Side-chain swaps in a minibinder against a barrier-to-autointegration factor-like protein

The starting design was an 89-residue helical minibinder, and its target was a barrier-to-autointegration factor-like protein from Polypteridae.

Target sequence: MSSTSQKHRDFVAEPMGDKPVTALSGIGEVLGKKLEEQGFDKAYVVLGQFLILRKDDDLFIDWLKDACGANSKQALLCYSCLKEWCDAFL

Starting design: GIFKEFFEKLVDFFGYAYKSAKTKETQAQILLLFGEFVKKFQNFVAKNGGNPPDLSEEEEKKFVEEFMKEFPEDFKEMQRRAKELAKRQ

Structure prediction before any mutation:
């Protein structure tokens, strides 16, 4: 059982639509800007990566660290956010 | 349901294309291309009530038919582009 933030609960409460990447838990302004520089400006693009990696935690975490410089905690928060969202909506 | 199987096949296809790519640039292109599909998929799901509802078999069939009507050329083009990107390392 993991602790969850309000940001996490807000994200998983509804379809993500066109929410910015910064709506994801663990992704703040700095990491979001780095993702946006690569064209990864919407949360749904990060969801796409999560799905392409078949929801594998190690692969996704490594990708996010490489893509935007996330640390392990930030990447795990993002992973958990997407996993719970997918469990609810996919 | 048939809609879930359709989506899973797309994820498998793009996952294979992504893993086959030999450069980060090609992987990013495949990711962005798949992102366009994911955007269309979740928008379509949202327009039709959010979570895949507990549909009858007839309702599932209509749901898939309506989705395929929105993206018949886009879906084929996305598959072609992903395959070409993965091949052109």

The binder sat with its first two helices against a largely hydrophobic stretch of target helix, running from Y44 to I52. From helix 1, F7, V11 and F14 covered target L51 and I52, while Y18 hydrogen-bonded to Q49. From helix 2, A28, L31 and L32 gathered around target F40, and F34, V38 and K39 continued along the target helix. Salt bridges joined binder E8 and D12 to target R54, and binder K24 to target D66.

All structures and effects described here were computed, with predicted complexes judged at their interface, and none was measured. Each design was built on the best so far, the incumbent, and compared with it.

The first design was L32K/K39E, both in helix 2. L32 had packed on target F40 and V45, and K39 on Y44. Predicted binding was weaker. K32 found no steady partner, and E39 stayed on Y44 but lay near the like charge of target D18. The K24 salt bridge also went. Lost hydrophobic cover and charge repulsion were both plausible causes.

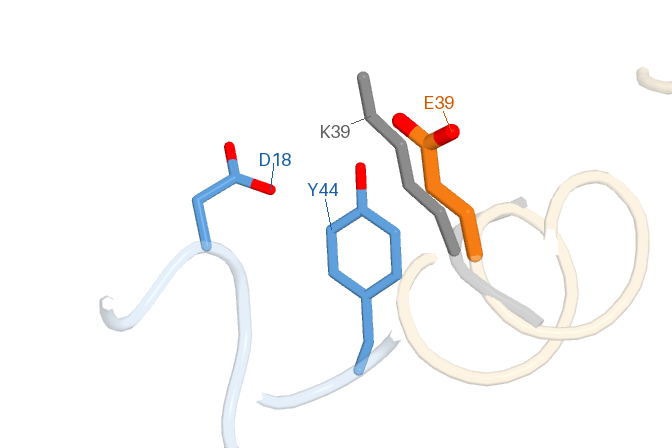
Binder swap K39E beside target D18 and Y44, with the old side chain in gray, the new one in orange and target residues in blue. Throughout, dashed lines are the polar contacts of just the one model drawn; the text goes by what most predictions agree on, which may be fewer bonds.

In V11E/F41L/Q42E, V11 had rested on target L51 and R54, F41 on L90, and Q42 had hydrogen-bonded to the backbone of G17. The design came out far weaker in predicted binding and could not be placed reliably on the target. Putting a carboxylate against L51 may have been costly, though no swap was tested alone.

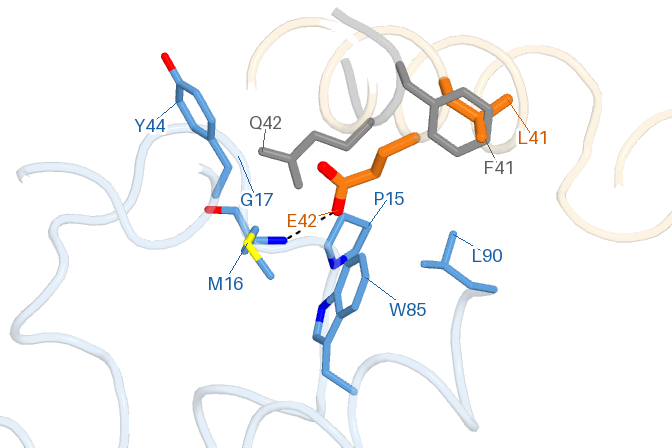
Binder swaps Q42E and F41L with target P15, M16, G17, Y44, W85 and L90.

D12N/V38A altered the D12 salt bridge to target R54 and the V38 contact with L47. Predicted binding was far weaker, and the binder's position became uncertain. Asparagine lacks the charge to pair with arginine, and alanine covers less of a leucine than valine does, so either could have contributed.

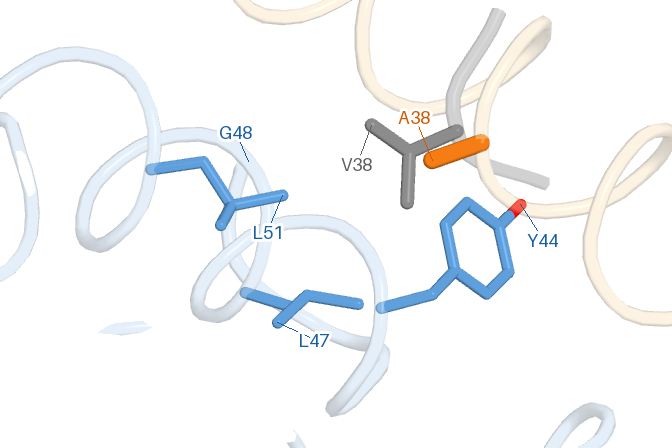
Binder swap V38A with target Y44, L47, G48 and L51.

Next came E8D/V38L/Q42K, at residues that had met target R54, L47 and the G17 backbone, respectively. The model gave much weaker binding and no dependable pose. The first two swaps kept their chemical class but changed their reach, which might matter in a close fit. The new charge at 42 was another suspect.

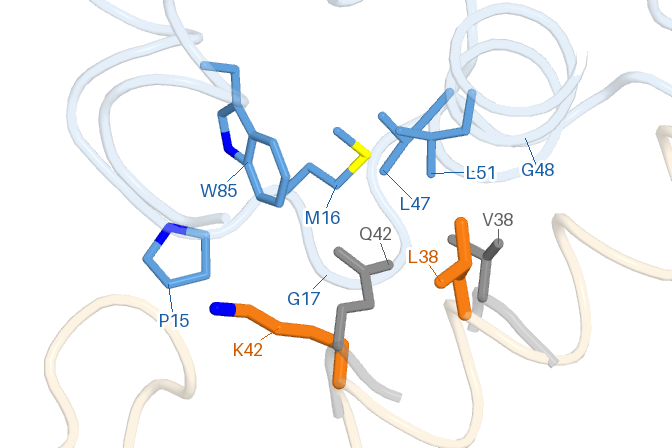
Binder swaps Q42K and V38L, laid onto the earlier design's pose, with target P15, M16, G17, L47, G48, L51 and W85.

E8A/N51D paired a swap at E8, the partner of target R54, with one at loop residue N51, which had only grazed target F89. Predicted binding was again far weaker, with the docking unresolved. Alanine cannot form the salt bridge, but its effect could not be separated from that of the added acid in the loop.

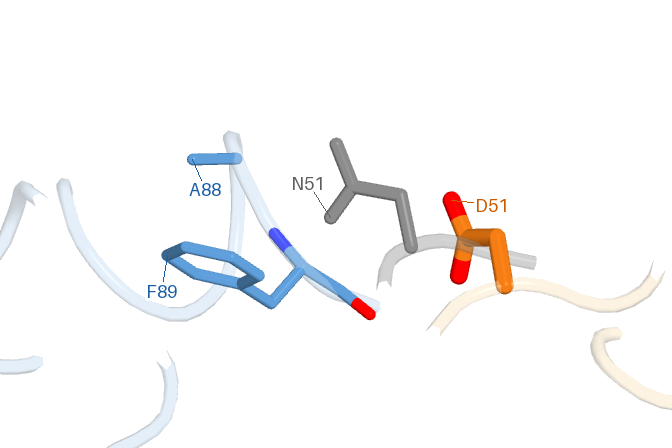
Binder swap N51D near target A88 and F89.

F14L/P52L changed F14, which had packed on target I52, and the loop residue P52, which had no steady contact. The result was far weaker predicted binding, without a trustworthy placement. A shorter side chain might have fallen short of I52, and replacing proline might have loosened the binder's loop.

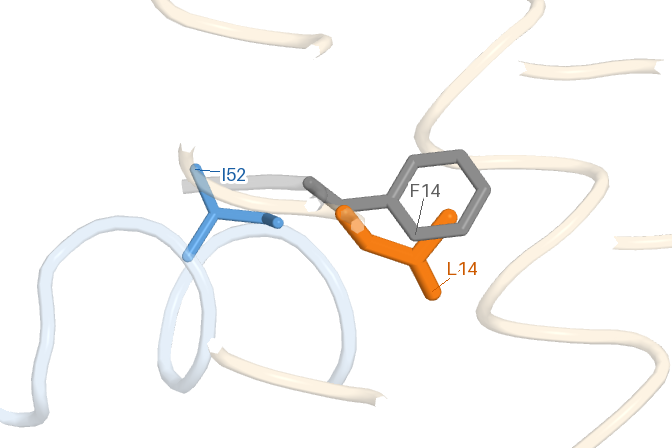
Binder swap F14L beside target I52.

In L32N/K39E/N51K, the old residues had lain on target F40 and V45, on Y44, and lightly against F89, respectively. Computed binding was much weaker, and no pose could be trusted. Polar asparagine seemed a poor match for the hydrophobic surface under L32, although the two charge changes came with it.

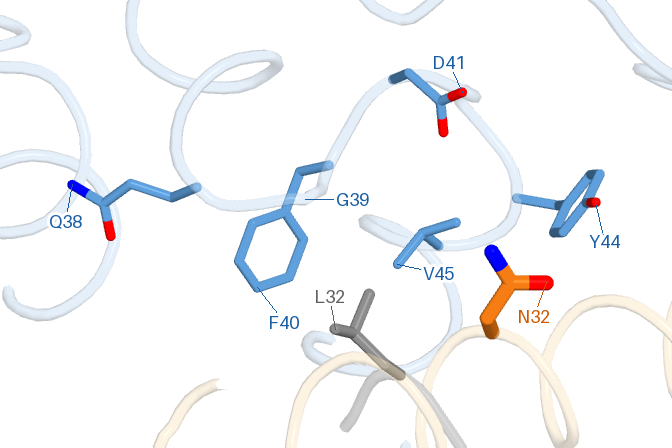
Binder swap L32N with target Q38, G39, F40, D41, Y44 and V45.

Y18M/K24H followed. Y18 had packed on target Q49 and I52 and hydrogen-bonded to Q49, while K24 had paired with D66. Predicted binding was weaker, and the pose was in doubt. Methionine has no hydroxyl and histidine is short and mostly neutral, so both polar links were probably compromised.

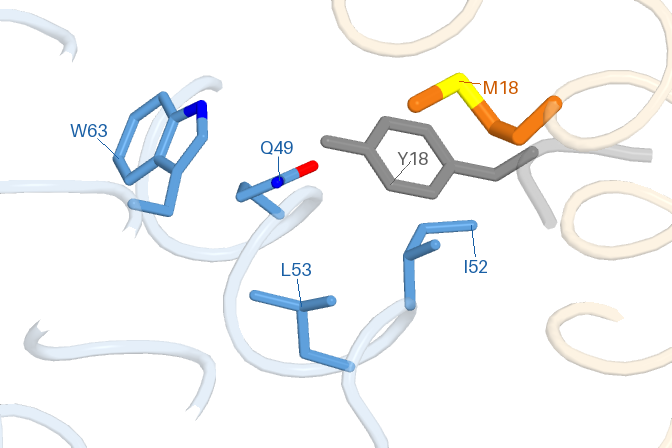
Binder swap Y18M with target Q49, I52, L53 and W63.

The next design was L31A/Q42V/N51K. L31 had reached target F40, V45, G48, Q49 and W63, Q42 had bonded to the G17 backbone, and N51 had brushed F89. Predicted binding was stronger, and this design became the incumbent. A31 made only light contact with F40, Q49 and I52, V42 packed on M16 and Y44, and K51 skimmed F89 and L90. Binder L32 also picked up target G39. The small residue at 31 may have let the helix settle better while valine added hydrophobic contact, but the gain belonged to the set as a whole.

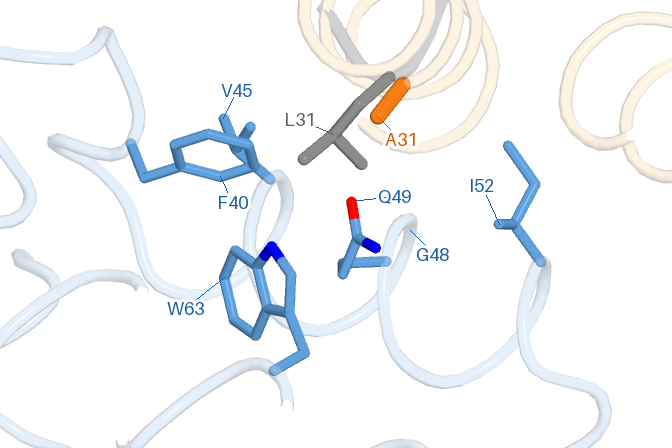
Binder swap L31A with target F40, V45, G48, Q49, I52 and W63.

F14L/L32H/A46G was built on this incumbent, where F14 lay on target I52, L32 on G39 and F40, and A46 on P15. The swaps left predicted binding weaker. L14 and G46 had no steady contacts, H32 met V45 instead, and binder V42 lost M16. A new hydrogen bond from binder E36 to target Y44 evidently did not make up for the lost packing.

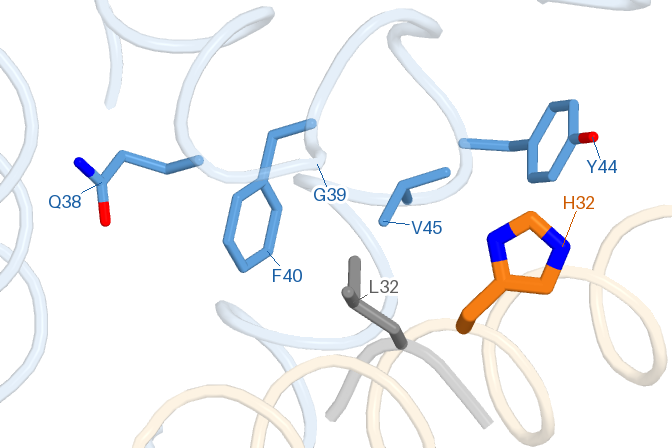
Binder swap L32H with target Q38, G39, F40, Y44 and V45.

In F7L/K51E, F7 had packed on target L51, and K51 had been at the fringe of F89 and L90. Predicted binding was about the same, so the incumbent stayed. L7 packed on L90, E51 still grazed F89, and binder A46 lost P15. Position 7 seemed to accept another sizable hydrophobe, and the charge at 51 appeared to matter little here, unless the two effects cancelled.

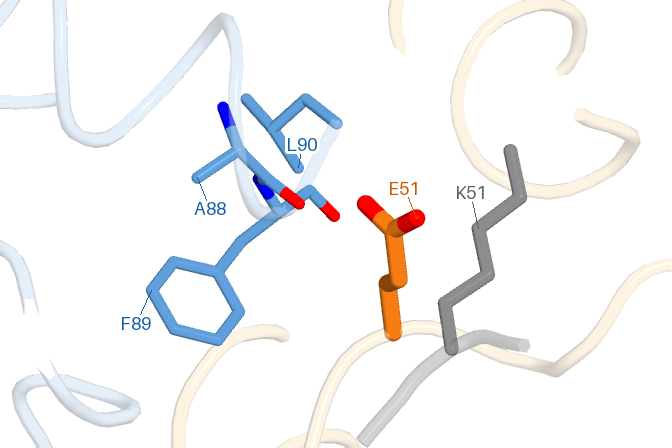
Binder swap K51E near target A88, F89 and L90.

A28T/E57D changed a residue in helix 2 and another in helix 3, neither in steady contact with the target in the incumbent. Stronger binding was predicted, and both swaps were carried forward. T28 packed on target F40, while D57 remained out of contact. Threonine's extra bulk probably bridged a gap to the ring, though an indirect effect of D57 was not excluded.

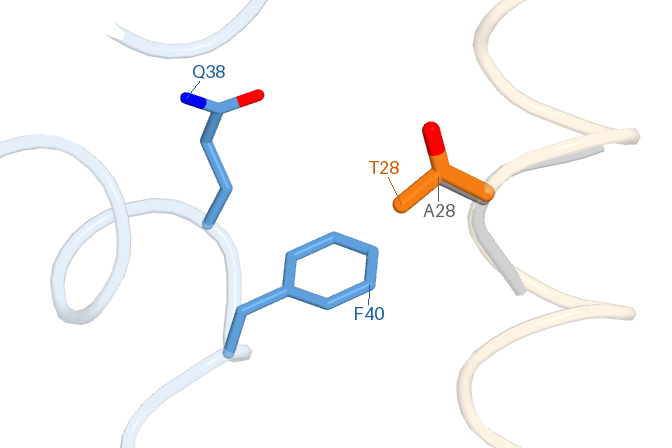
Binder swap A28T beside target Q38 and F40.

A31H/A46N replaced the alanines resting on target F40 and P15. The design was weaker in predicted binding. H31 packed on F40, V45, Q49 and W63 and hydrogen-bonded to Q49 and the V45 backbone. N46 kept P15, while binder L32 lost G39. The richer contacts did not explain the result, although crowding or the cost of burying polar groups might have.

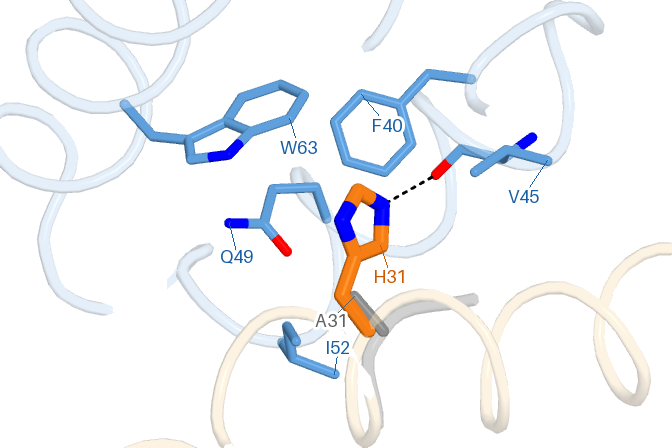
Binder swap A31H with target F40, V45, Q49, I52 and W63.

A31I/A46L put larger hydrophobes at the same sites, over target F40 and P15. Predicted binding was weaker here too. I31 reached F40, Q49 and W63 and L46 stayed on P15, but binder V42 came off M16. Since polar and nonpolar replacements had both fared worse, size looked like the problem, though it could have lain at either position.

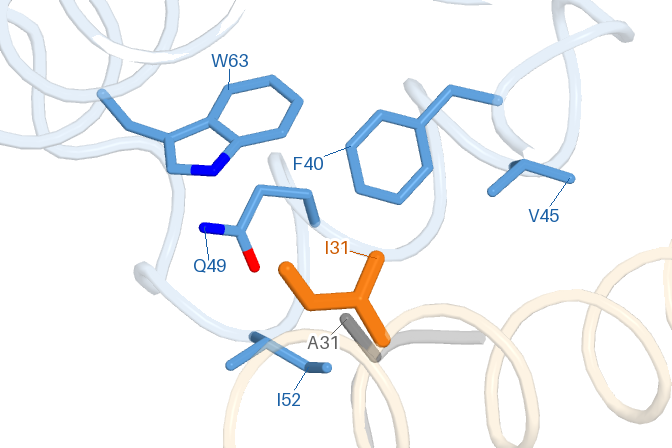
Binder swap A31I with target F40, V45, Q49, I52 and W63.

F34H/V38F changed the middle of helix 2, where F34 had covered target G48, L51 and I52, and V38 had met Y44 and L47. Far weaker binding was predicted. H34 hydrogen-bonded to the G48 backbone and kept I52 but lost L51, while F38 lay on L47 and L51. Binder F7 and F41 lost their holds on target L51 and L90. The ring at 38 may have pushed its neighbours away, and histidine brought polarity to a greasy patch.

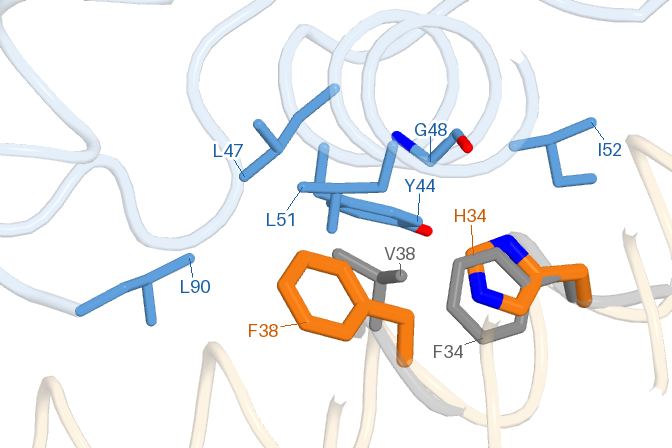
Binder swaps F34H and V38F with target Y44, L47, G48, L51, I52 and L90.

In F7V/L32D/K39E, the old side chains had packed on target L51, on G39 and F40, and on Y44, respectively. Predicted binding proved much weaker. V7 scarcely reached L90, D32 had no steady contact, and E39 remained on Y44. Binder Y18 lost target Q49, and T28 lost F40. Valine was probably too small at 7, and aspartate ill suited to the surface around F40.

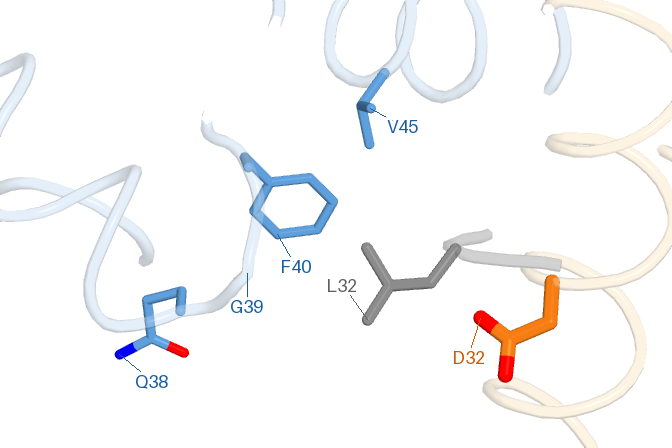
Binder swap L32D with target Q38, G39, F40 and V45.

F14N/Y18F altered two helix 1 aromatics. F14 had lain on target I52, and Y18 on Q49, I52 and L53, with a hydrogen bond to Q49. Binding was predicted to be weaker. N14 still touched I52 and F18 kept the tyrosine's packing, but the hydrogen bond was gone. That loss, or a polar amide against isoleucine, could account for the decline.

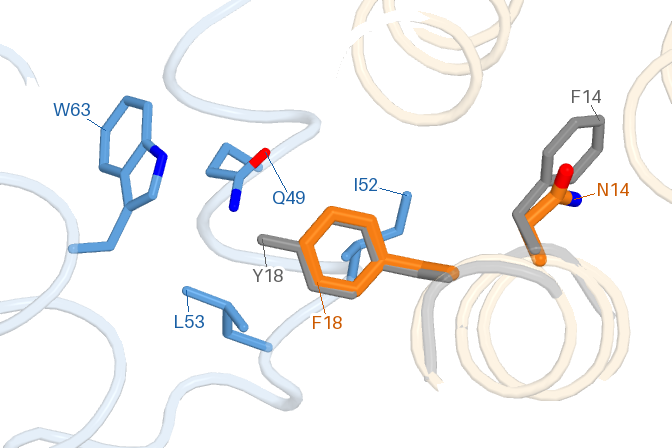
Binder swaps Y18F and F14N with target Q49, I52, L53 and W63.

In F34L/K39E, F34 had spanned target G48, L51 and I52, and K39 had rested on Y44. Predicted binding was far stronger, making this the new incumbent. The binder shifted on the target. L34 packed only on I52, while E39 lay against G17 and Y44 and hydrogen-bonded to the G17 backbone. Binder T28, A31 and L32 gained target G39, Q49 and V45, respectively, while F7 left L51, Y18 left L53 and L32 left G39. K39E had earlier appeared only in weaker designs, always alongside a swap of L32. Here, with L32 intact, the smaller residue at 34 may have allowed a seating that suited the glutamate, though neither swap was isolated.

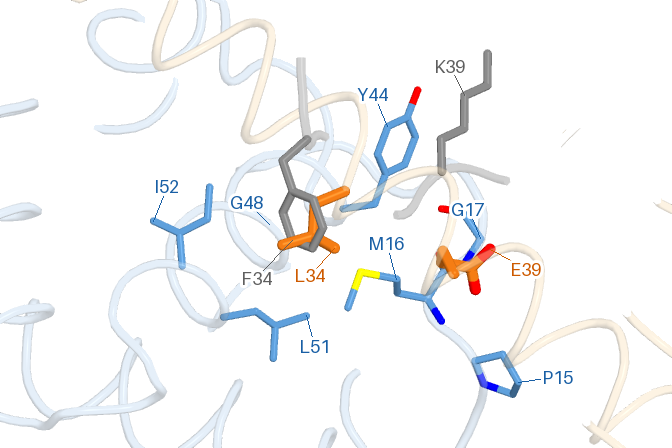
Binder swaps F34L and K39E with target P15, M16, G17, Y44, G48, L51 and I52.

This last design was the best overall, carrying A28T/L31A/F34L/K39E/Q42V/N51K/E57D. Its predicted binding was far stronger than that of the start, and its interface was modelled with confidence.

Final design: GIFKEFFEKLVDFFGYAYKSAKTKETQTQIALLLGEFVEKFVNFVAKNGGKPPDLSDEEEKKFVEEFMKEFPEDFKEMQRRAKELAKRQ

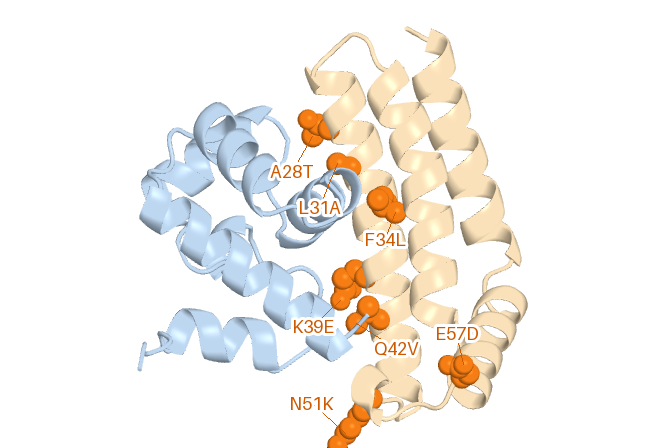
The whole final complex, with the target in pale blue, the binder in pale orange and the side chains that differ from the start as orange spheres.

For this target, the predictions favored a hydrophobic face of modestly sized side chains, with the caution that every swap was judged in combination. In the final pose, binder V11, L34 and V38 covered target L51 and I52, while T28, A31 and L32 fitted along G39, F40, V45 and Q49. Binder F3, F7 and V38 met target L90, and V42 lay on P15, W85 and F89, with loop prolines 52 and 53 against F89 and A88. The favored polar links were binder D12 to target R54, K24 to D66, the Y18 hydroxyl to Q49 and, in the shifted pose, E39 to the G17 backbone. Both E36 and E39 of the binder packed on target Y44.

The predictions argued against polar or charged residues at binder position 32, added bulk at 31 and 46 together, and smaller or larger replacements for V38. Designs that changed E8 or F14 also fared worse, although neither residue was among the final pose's main contacts. Extra contacts alone did not bring stronger predicted binding, and two of the improvements included trimming a large side chain on helix 2.